User: What surface does this minibinder cover on its target, a hydrogenase maturation protease from Methanomicrobia?

Target: MRVLIAGFGNRYMGDDGFGPHVIEALEALRRGEEMCRDMRPKLNMQELQEKEAKRQQLEALRSVELRDAGLSGITLAVELGEYDFAIFLDAVMRGGREGTLYTVEISAEDVPRIDDEMFSLSIHETRVEHVLMFAKAIGTLPSNVFFIGCEPSEIKLSDVPSEPVREAICHAVEIVLEKLQNVFSHAGFQP

Starting binder: MRKKVDIYFLSDDDDITEELEEFLKRLFPDYDDIEYEIVEKVKDGKGKYFHKIEVWVDGYYRI

Model: It covers the target strand around L101 to V104, the loop from R94 to R97, and nearby helix residues including E129, H171 and I175. The binder's first strand pairs with that target strand, its helix lies against the loop, and its tail reaches E129. All structures and binding outcomes here are computed predictions, with no affinity measurements behind them.

User: Is F50L, in the binder's third strand, predicted to make it a better binder?

Model: No, it's predicted to be no different. Leucine rests against the target's H171 as phenylalanine does, suggesting that this contact doesn't require a ring. The starting sequence remains the working design.

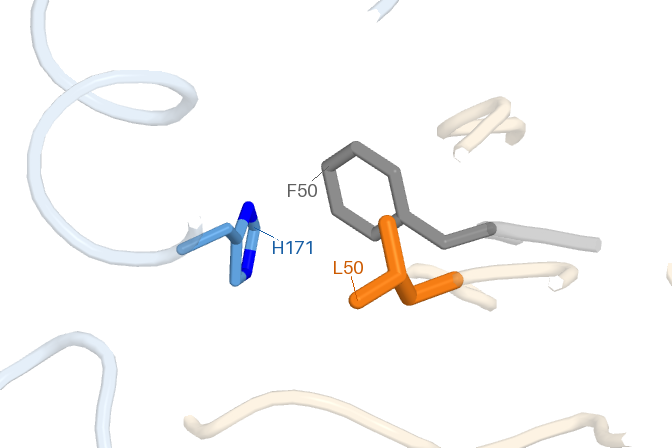
F50L beside target H171, with the old side chain gray, the new one orange and target residues blue. Each close-up shows one of several predicted models, with close polar atoms joined by dashes; only those that persist from model to model count as bonds in the text.

User: Would K4R and D6P in the first strand, with Y61W in the tail, help or hurt?

Model: Hurt, badly: the prediction no longer places the binder reliably. Originally K4 grazes the target strand, D6 makes a backbone hydrogen bond with target T103, and Y61 hydrogen-bonds to target R94. Proline lacks an amide hydrogen and fits strands poorly, so it may disrupt the pairing, but this step doesn't isolate it.

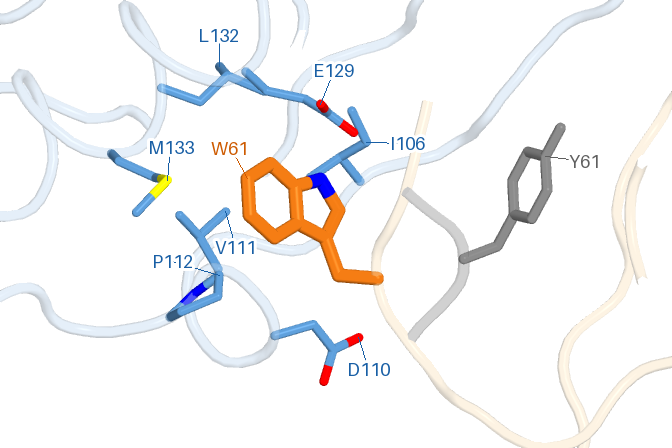
Y61W with target I106, D110, V111, P112, E129, L132 and M133.

User: Is predicted binding better after Y8L, in the first strand, or not?

Model: Not. It's predicted to be far worse, with no dependable bound arrangement. Y8 pairs its backbone with target L101 and lays its ring against L101 and I175. Leucine is hydrophobic too, but probably can't replace that broad, flat surface.

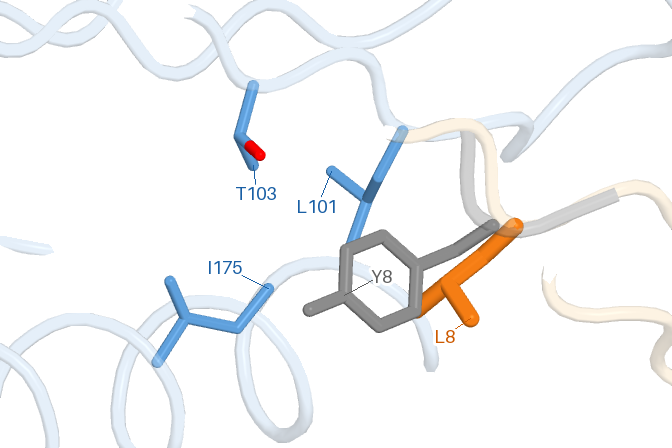
Y8L with target L101, T103 and I175.

User: Say we combine I7K in the first strand, F23W in the helix and R62E in the tail. Gain, loss or no real change?

Model: A large predicted loss, leaving the binder's placement uncertain. Beforehand, I7 and F23 both lean on target Y102, and R62 lies near target E125 and E129. A charge in a packed site, a bulkier ring or an acid among acids could each be responsible.

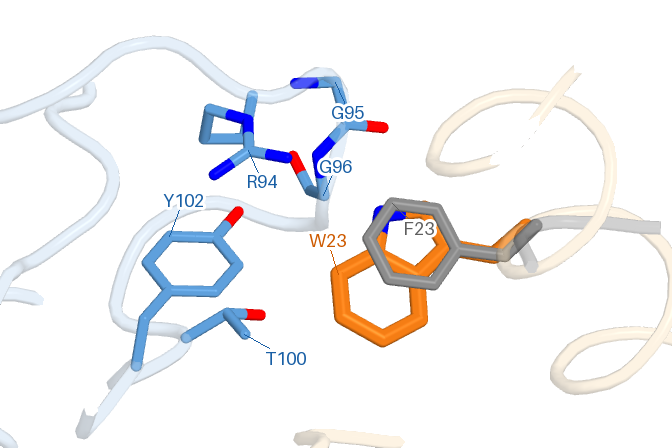
F23W with target R94, G95, G96, T100 and Y102.

User: Relative to the working design, would F23G, with the loop substitutions D12T and K48L, be expected to raise or lower binding?

Model: Lower it, the prediction suggests. Glycine gives up F23's contacts with target G95, G96 and Y102, and threonine loses D12's salt bridge to target R97. K48L removes a positive charge near R97, and binder L10 and S11 gain hydrogen bonds to that arginine, apparently without making up the difference. No single substitution can be blamed.

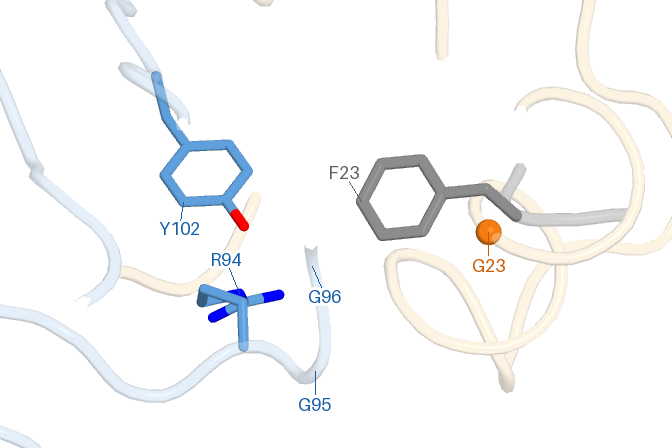
F23G with target R94, G95, G96 and Y102.

User: Does I7T alone make a better binder in the prediction?

Model: No, a far worse one in the prediction, which finds no convincing docked position. Threonine keeps isoleucine's branching but is smaller and polar. That suggests the spot against target Y102 needs hydrophobic bulk, perhaps also to support the binder's own fold.

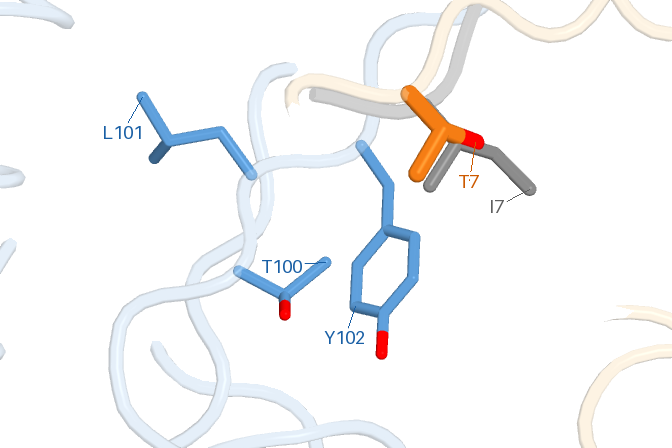
I7T with target T100, L101 and Y102.

User: Would I7V help or hurt?

Model: Hurt, the prediction says, though less severely. Valine still meets target Y102, but binder L10 loses contact with target G99, and binder Y60 with target D110. Even one carbon less seems to loosen the fit, so the working design keeps I7.

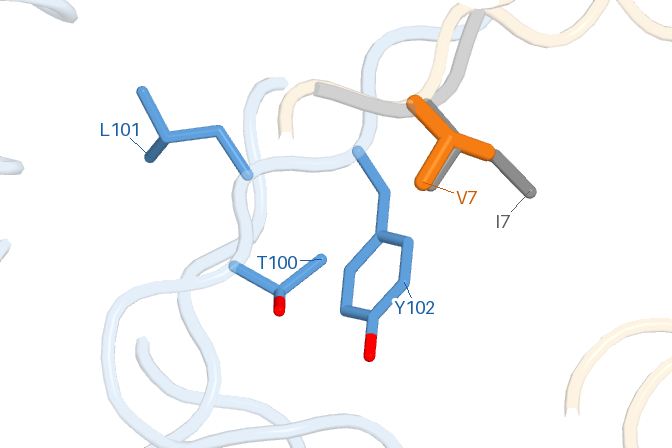
I7V with target T100, L101 and Y102.

User: Is computed binding better after Y8H, or not?

Model: Not. It's predicted to be worse. Histidine retains the backbone bond to target L101 and still touches L101 and I175, so no lost partner explains the drop. Considering leucine too, I infer that a flat ring holds the arrangement together and that the larger tyrosine covers this hydrophobic patch better.

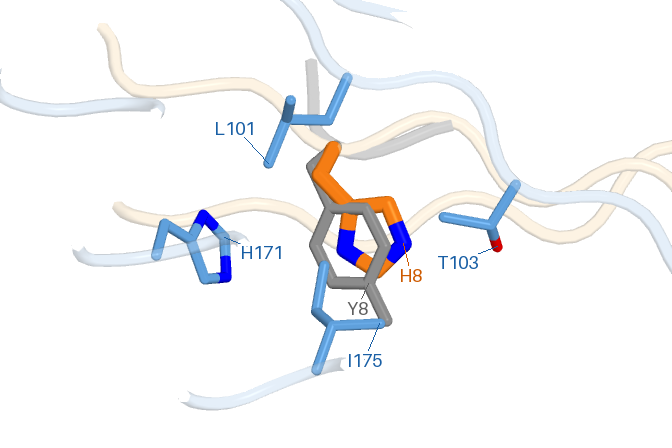
Y8H with target L101, T103, H171 and I175.

User: Say we put R62H into the tail. Gain, loss or no real change?

Model: No real change is predicted. Arginine only skims this surface, whereas histidine hydrogen-bonds to target E129 and adds a backbone bond to target R94. Binder L10 meanwhile loses target G99. Extra hydrogen bonds needn't pay, perhaps because exposed groups already bond to water. R62 stays.

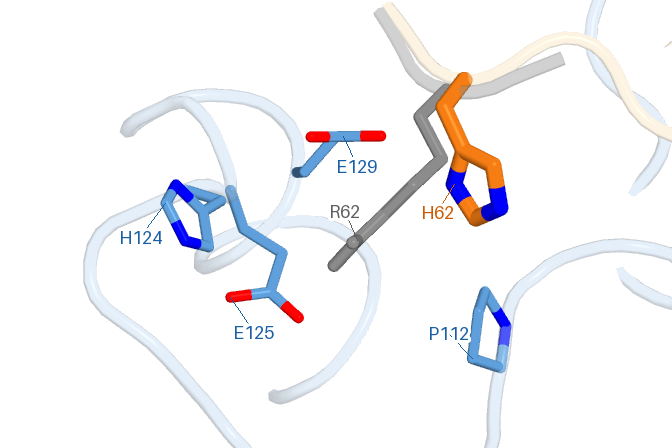
R62H with target P112, H124, E125 and E129.

User: Would F23H be expected to raise or lower binding?

Model: Raise it, as modelled. Histidine keeps the ring contacts with target G95, G96 and Y102, and adds hydrogen bonds to Y102 and the backbone of R94 and G96. Glycines leave a loop's backbone accessible, which plausibly suits a compact polar ring. Binder F9 also settles against target R97 and T100, and binder L27 against Y102. F23H joins the working design.

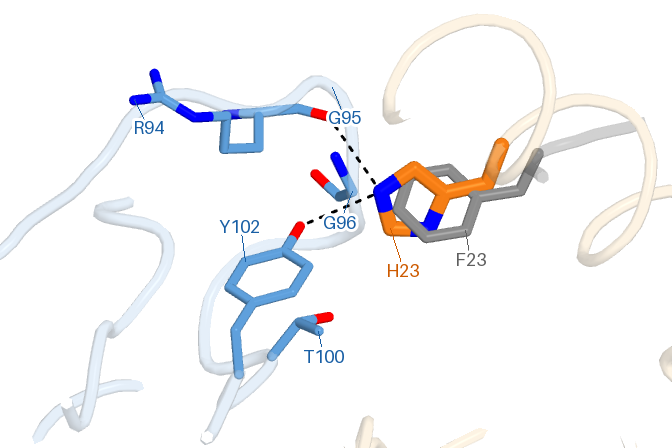
F23H with target R94, G95, G96, T100 and Y102.

User: Are S11I in the first strand, F50L and I63F at the C-terminus together expected to make a better binder?

Model: No, a worse one, as modelled. Isoleucine trades S11's hydrogen bond with target R97 for simple packing, while L50 still meets H171. F63 keeps I63's neighbours, target I106, V128, E129 and F147, and reaches L132, but its backbone bond switches from R94 to E129. Binder H23 also loses its packing against G95. F50L is neutral in the starting design, which casts suspicion on the other two.

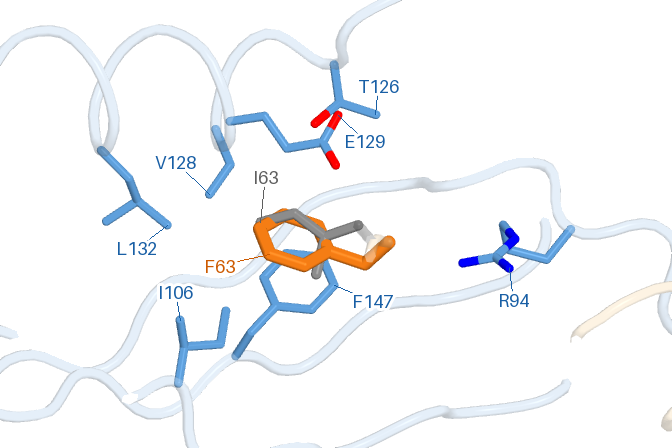
I63F with target R94, I106, T126, V128, E129, L132 and F147.

User: Would Y61P help or hurt?

Model: Neither, really, in the prediction. Y61 has no consistent partner in the current working design, and proline just brushes target V104. Binder R62 and I63 gain contacts with target F119 and Y102 respectively, while H23 slips off G95. The tail seems able to adjust, and Y61 stays.

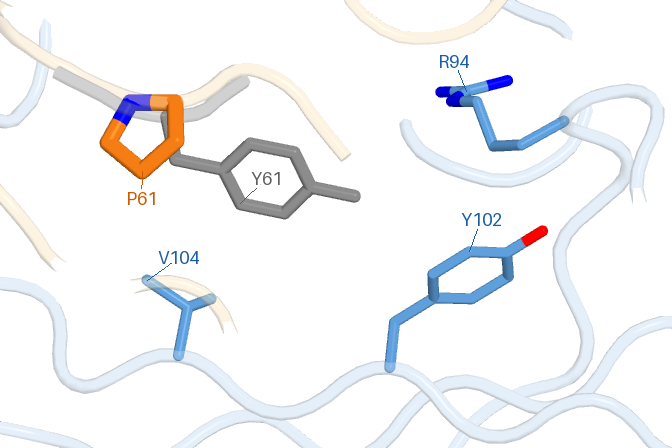
Y61P with target R94, Y102 and V104.

User: Is modelled binding better after D6E, R62Q and the loop substitution K46I, or not?

Model: Not. It's predicted to be worse. E6 preserves the backbone pairing and adds a hydrogen bond to target T103. However, K46I removes a salt bridge to target E167, and R62Q removes the one now made with target E129, though glutamine still touches it. Losing both charge pairs is a plausible cause, but their effects aren't separated.

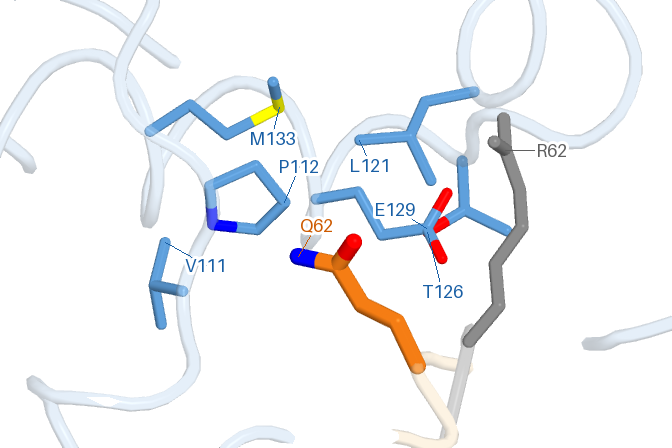
R62Q with target V111, P112, L121, T126, E129 and M133.

User: Say we make D12L on its own. Gain, loss or no real change?

Model: A predicted loss. Both side chains make only glancing contact with target R97, so the contacts don't explain it. Aspartate may favor the binder's loop shape or attract the arginine from a distance. The working design keeps D12.

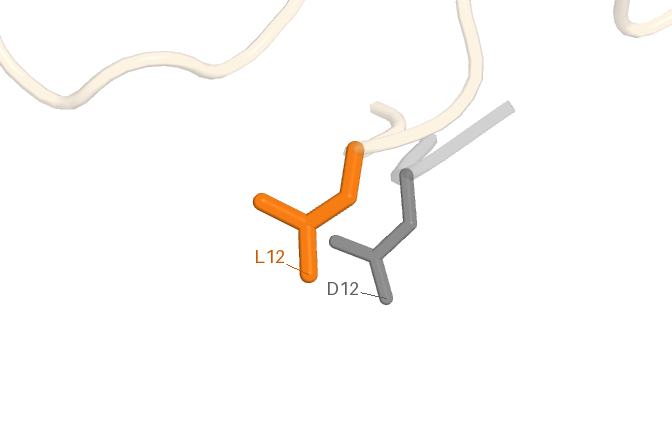
D12L, with no target residue close enough to be drawn.

User: Would L10N in the first strand, D13E in the following loop and K43P in the second strand be expected to raise or lower binding?

Model: Raise it, the prediction suggests. L10 lies loosely by target R97 and E167, whereas N10 makes a backbone hydrogen bond to R97. E13 comes just within reach of R97, and position 43 has no lasting target contact either way. Asparagine may suit these charged surroundings, but leucine forms that backbone bond in some other variants, so the credit stays with the group. All three enter the working design.

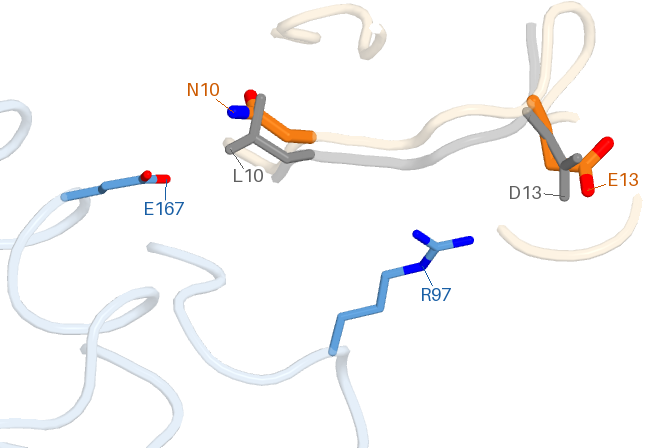
L10N and D13E with target R97 and E167.

User: Is K4R by itself predicted to make a better binder?

Model: No, it's expected to be no different. Both positive side chains only graze target T103 and V104. N10's backbone bond to R97 disappears without evident cost, further reason not to credit that bond alone. K4 stays.

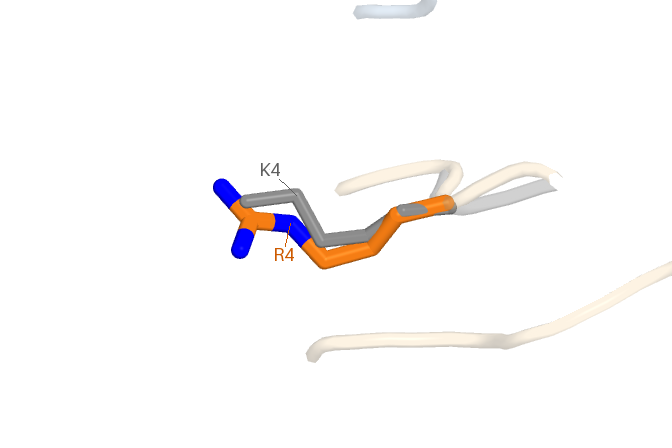
K4R, with no target residue near enough to be drawn.

User: Would S11I and I63F, with Y60R in the tail, help or hurt?

Model: Hurt, according to the prediction. R60 reaches target D110, where Y60 has no stable contact, and binder K3 gains contacts with target V104 and E105. But S11 and N10 lose their hydrogen bonds to R97. F63 keeps target F147 and the R94 backbone bond while losing I106, V128 and E129, hinting at an awkward fit. S11I and I63F appear only together, so either could be at fault.

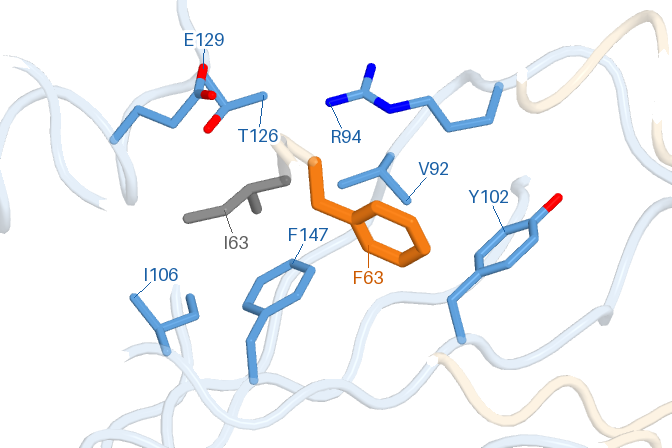
I63F with target V92, R94, Y102, I106, T126, E129 and F147.

User: Is predicted binding better after F50Y, or not?

Model: Not better; it's predicted to be about the same. F50 sits against target P41 and H171, while tyrosine only brushes H171. As with leucine, the exact side chain seems to matter little, and F50 stays.

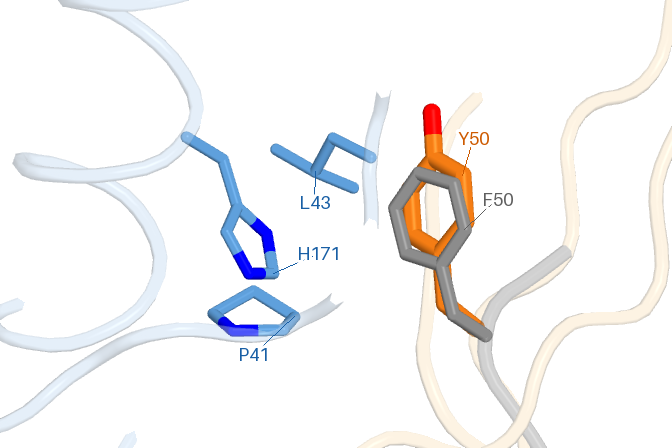
F50Y with target P41, L43 and H171.

User: Which design comes out best overall?

Model: The one carrying L10N, D13E, F23H and K43P. It is predicted to bind far better than the start, with a confidently modelled interface.

Final binder: MRKKVDIYFNSDEDDITEELEEHLKRLFPDYDDIEYEIVEKVPDGKGKYFHKIEVWVDGYYRI

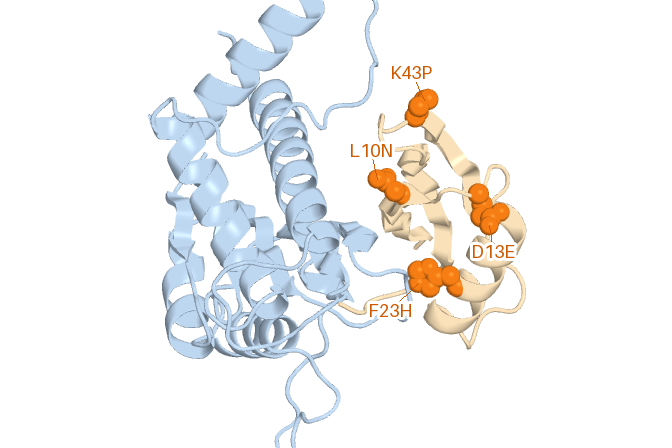
The final complex, with the target pale blue, the binder pale orange and side chains that differ from the start as orange spheres.

User: What does this target want from a binder?

Model: The predictions favor a strand that pairs with target L101 and T103 through binder positions 8 and 6. They favor isoleucine at 7 against target Y102, and tyrosine at 8 over L101 and I175. At 23 they favor histidine, which both packs against and hydrogen-bonds to the target's glycine loop and Y102.

With less certainty, they favor polar residues near target R97 (N10, S11, D12 and E13), positive charges at 46 and 62 facing target E167 and E129, and isoleucine at 63 among target I106, V128 and F147. Positions 4, 50 and 61 tolerate K4R, F50L, F50Y and Y61P.

They argue against smaller or polar replacements at 7, leucine or histidine at 8, and leucine at 12. Proline at 6, glycine or tryptophan at 23, and S11I with I63F are also suspect, though these appear only in combinations.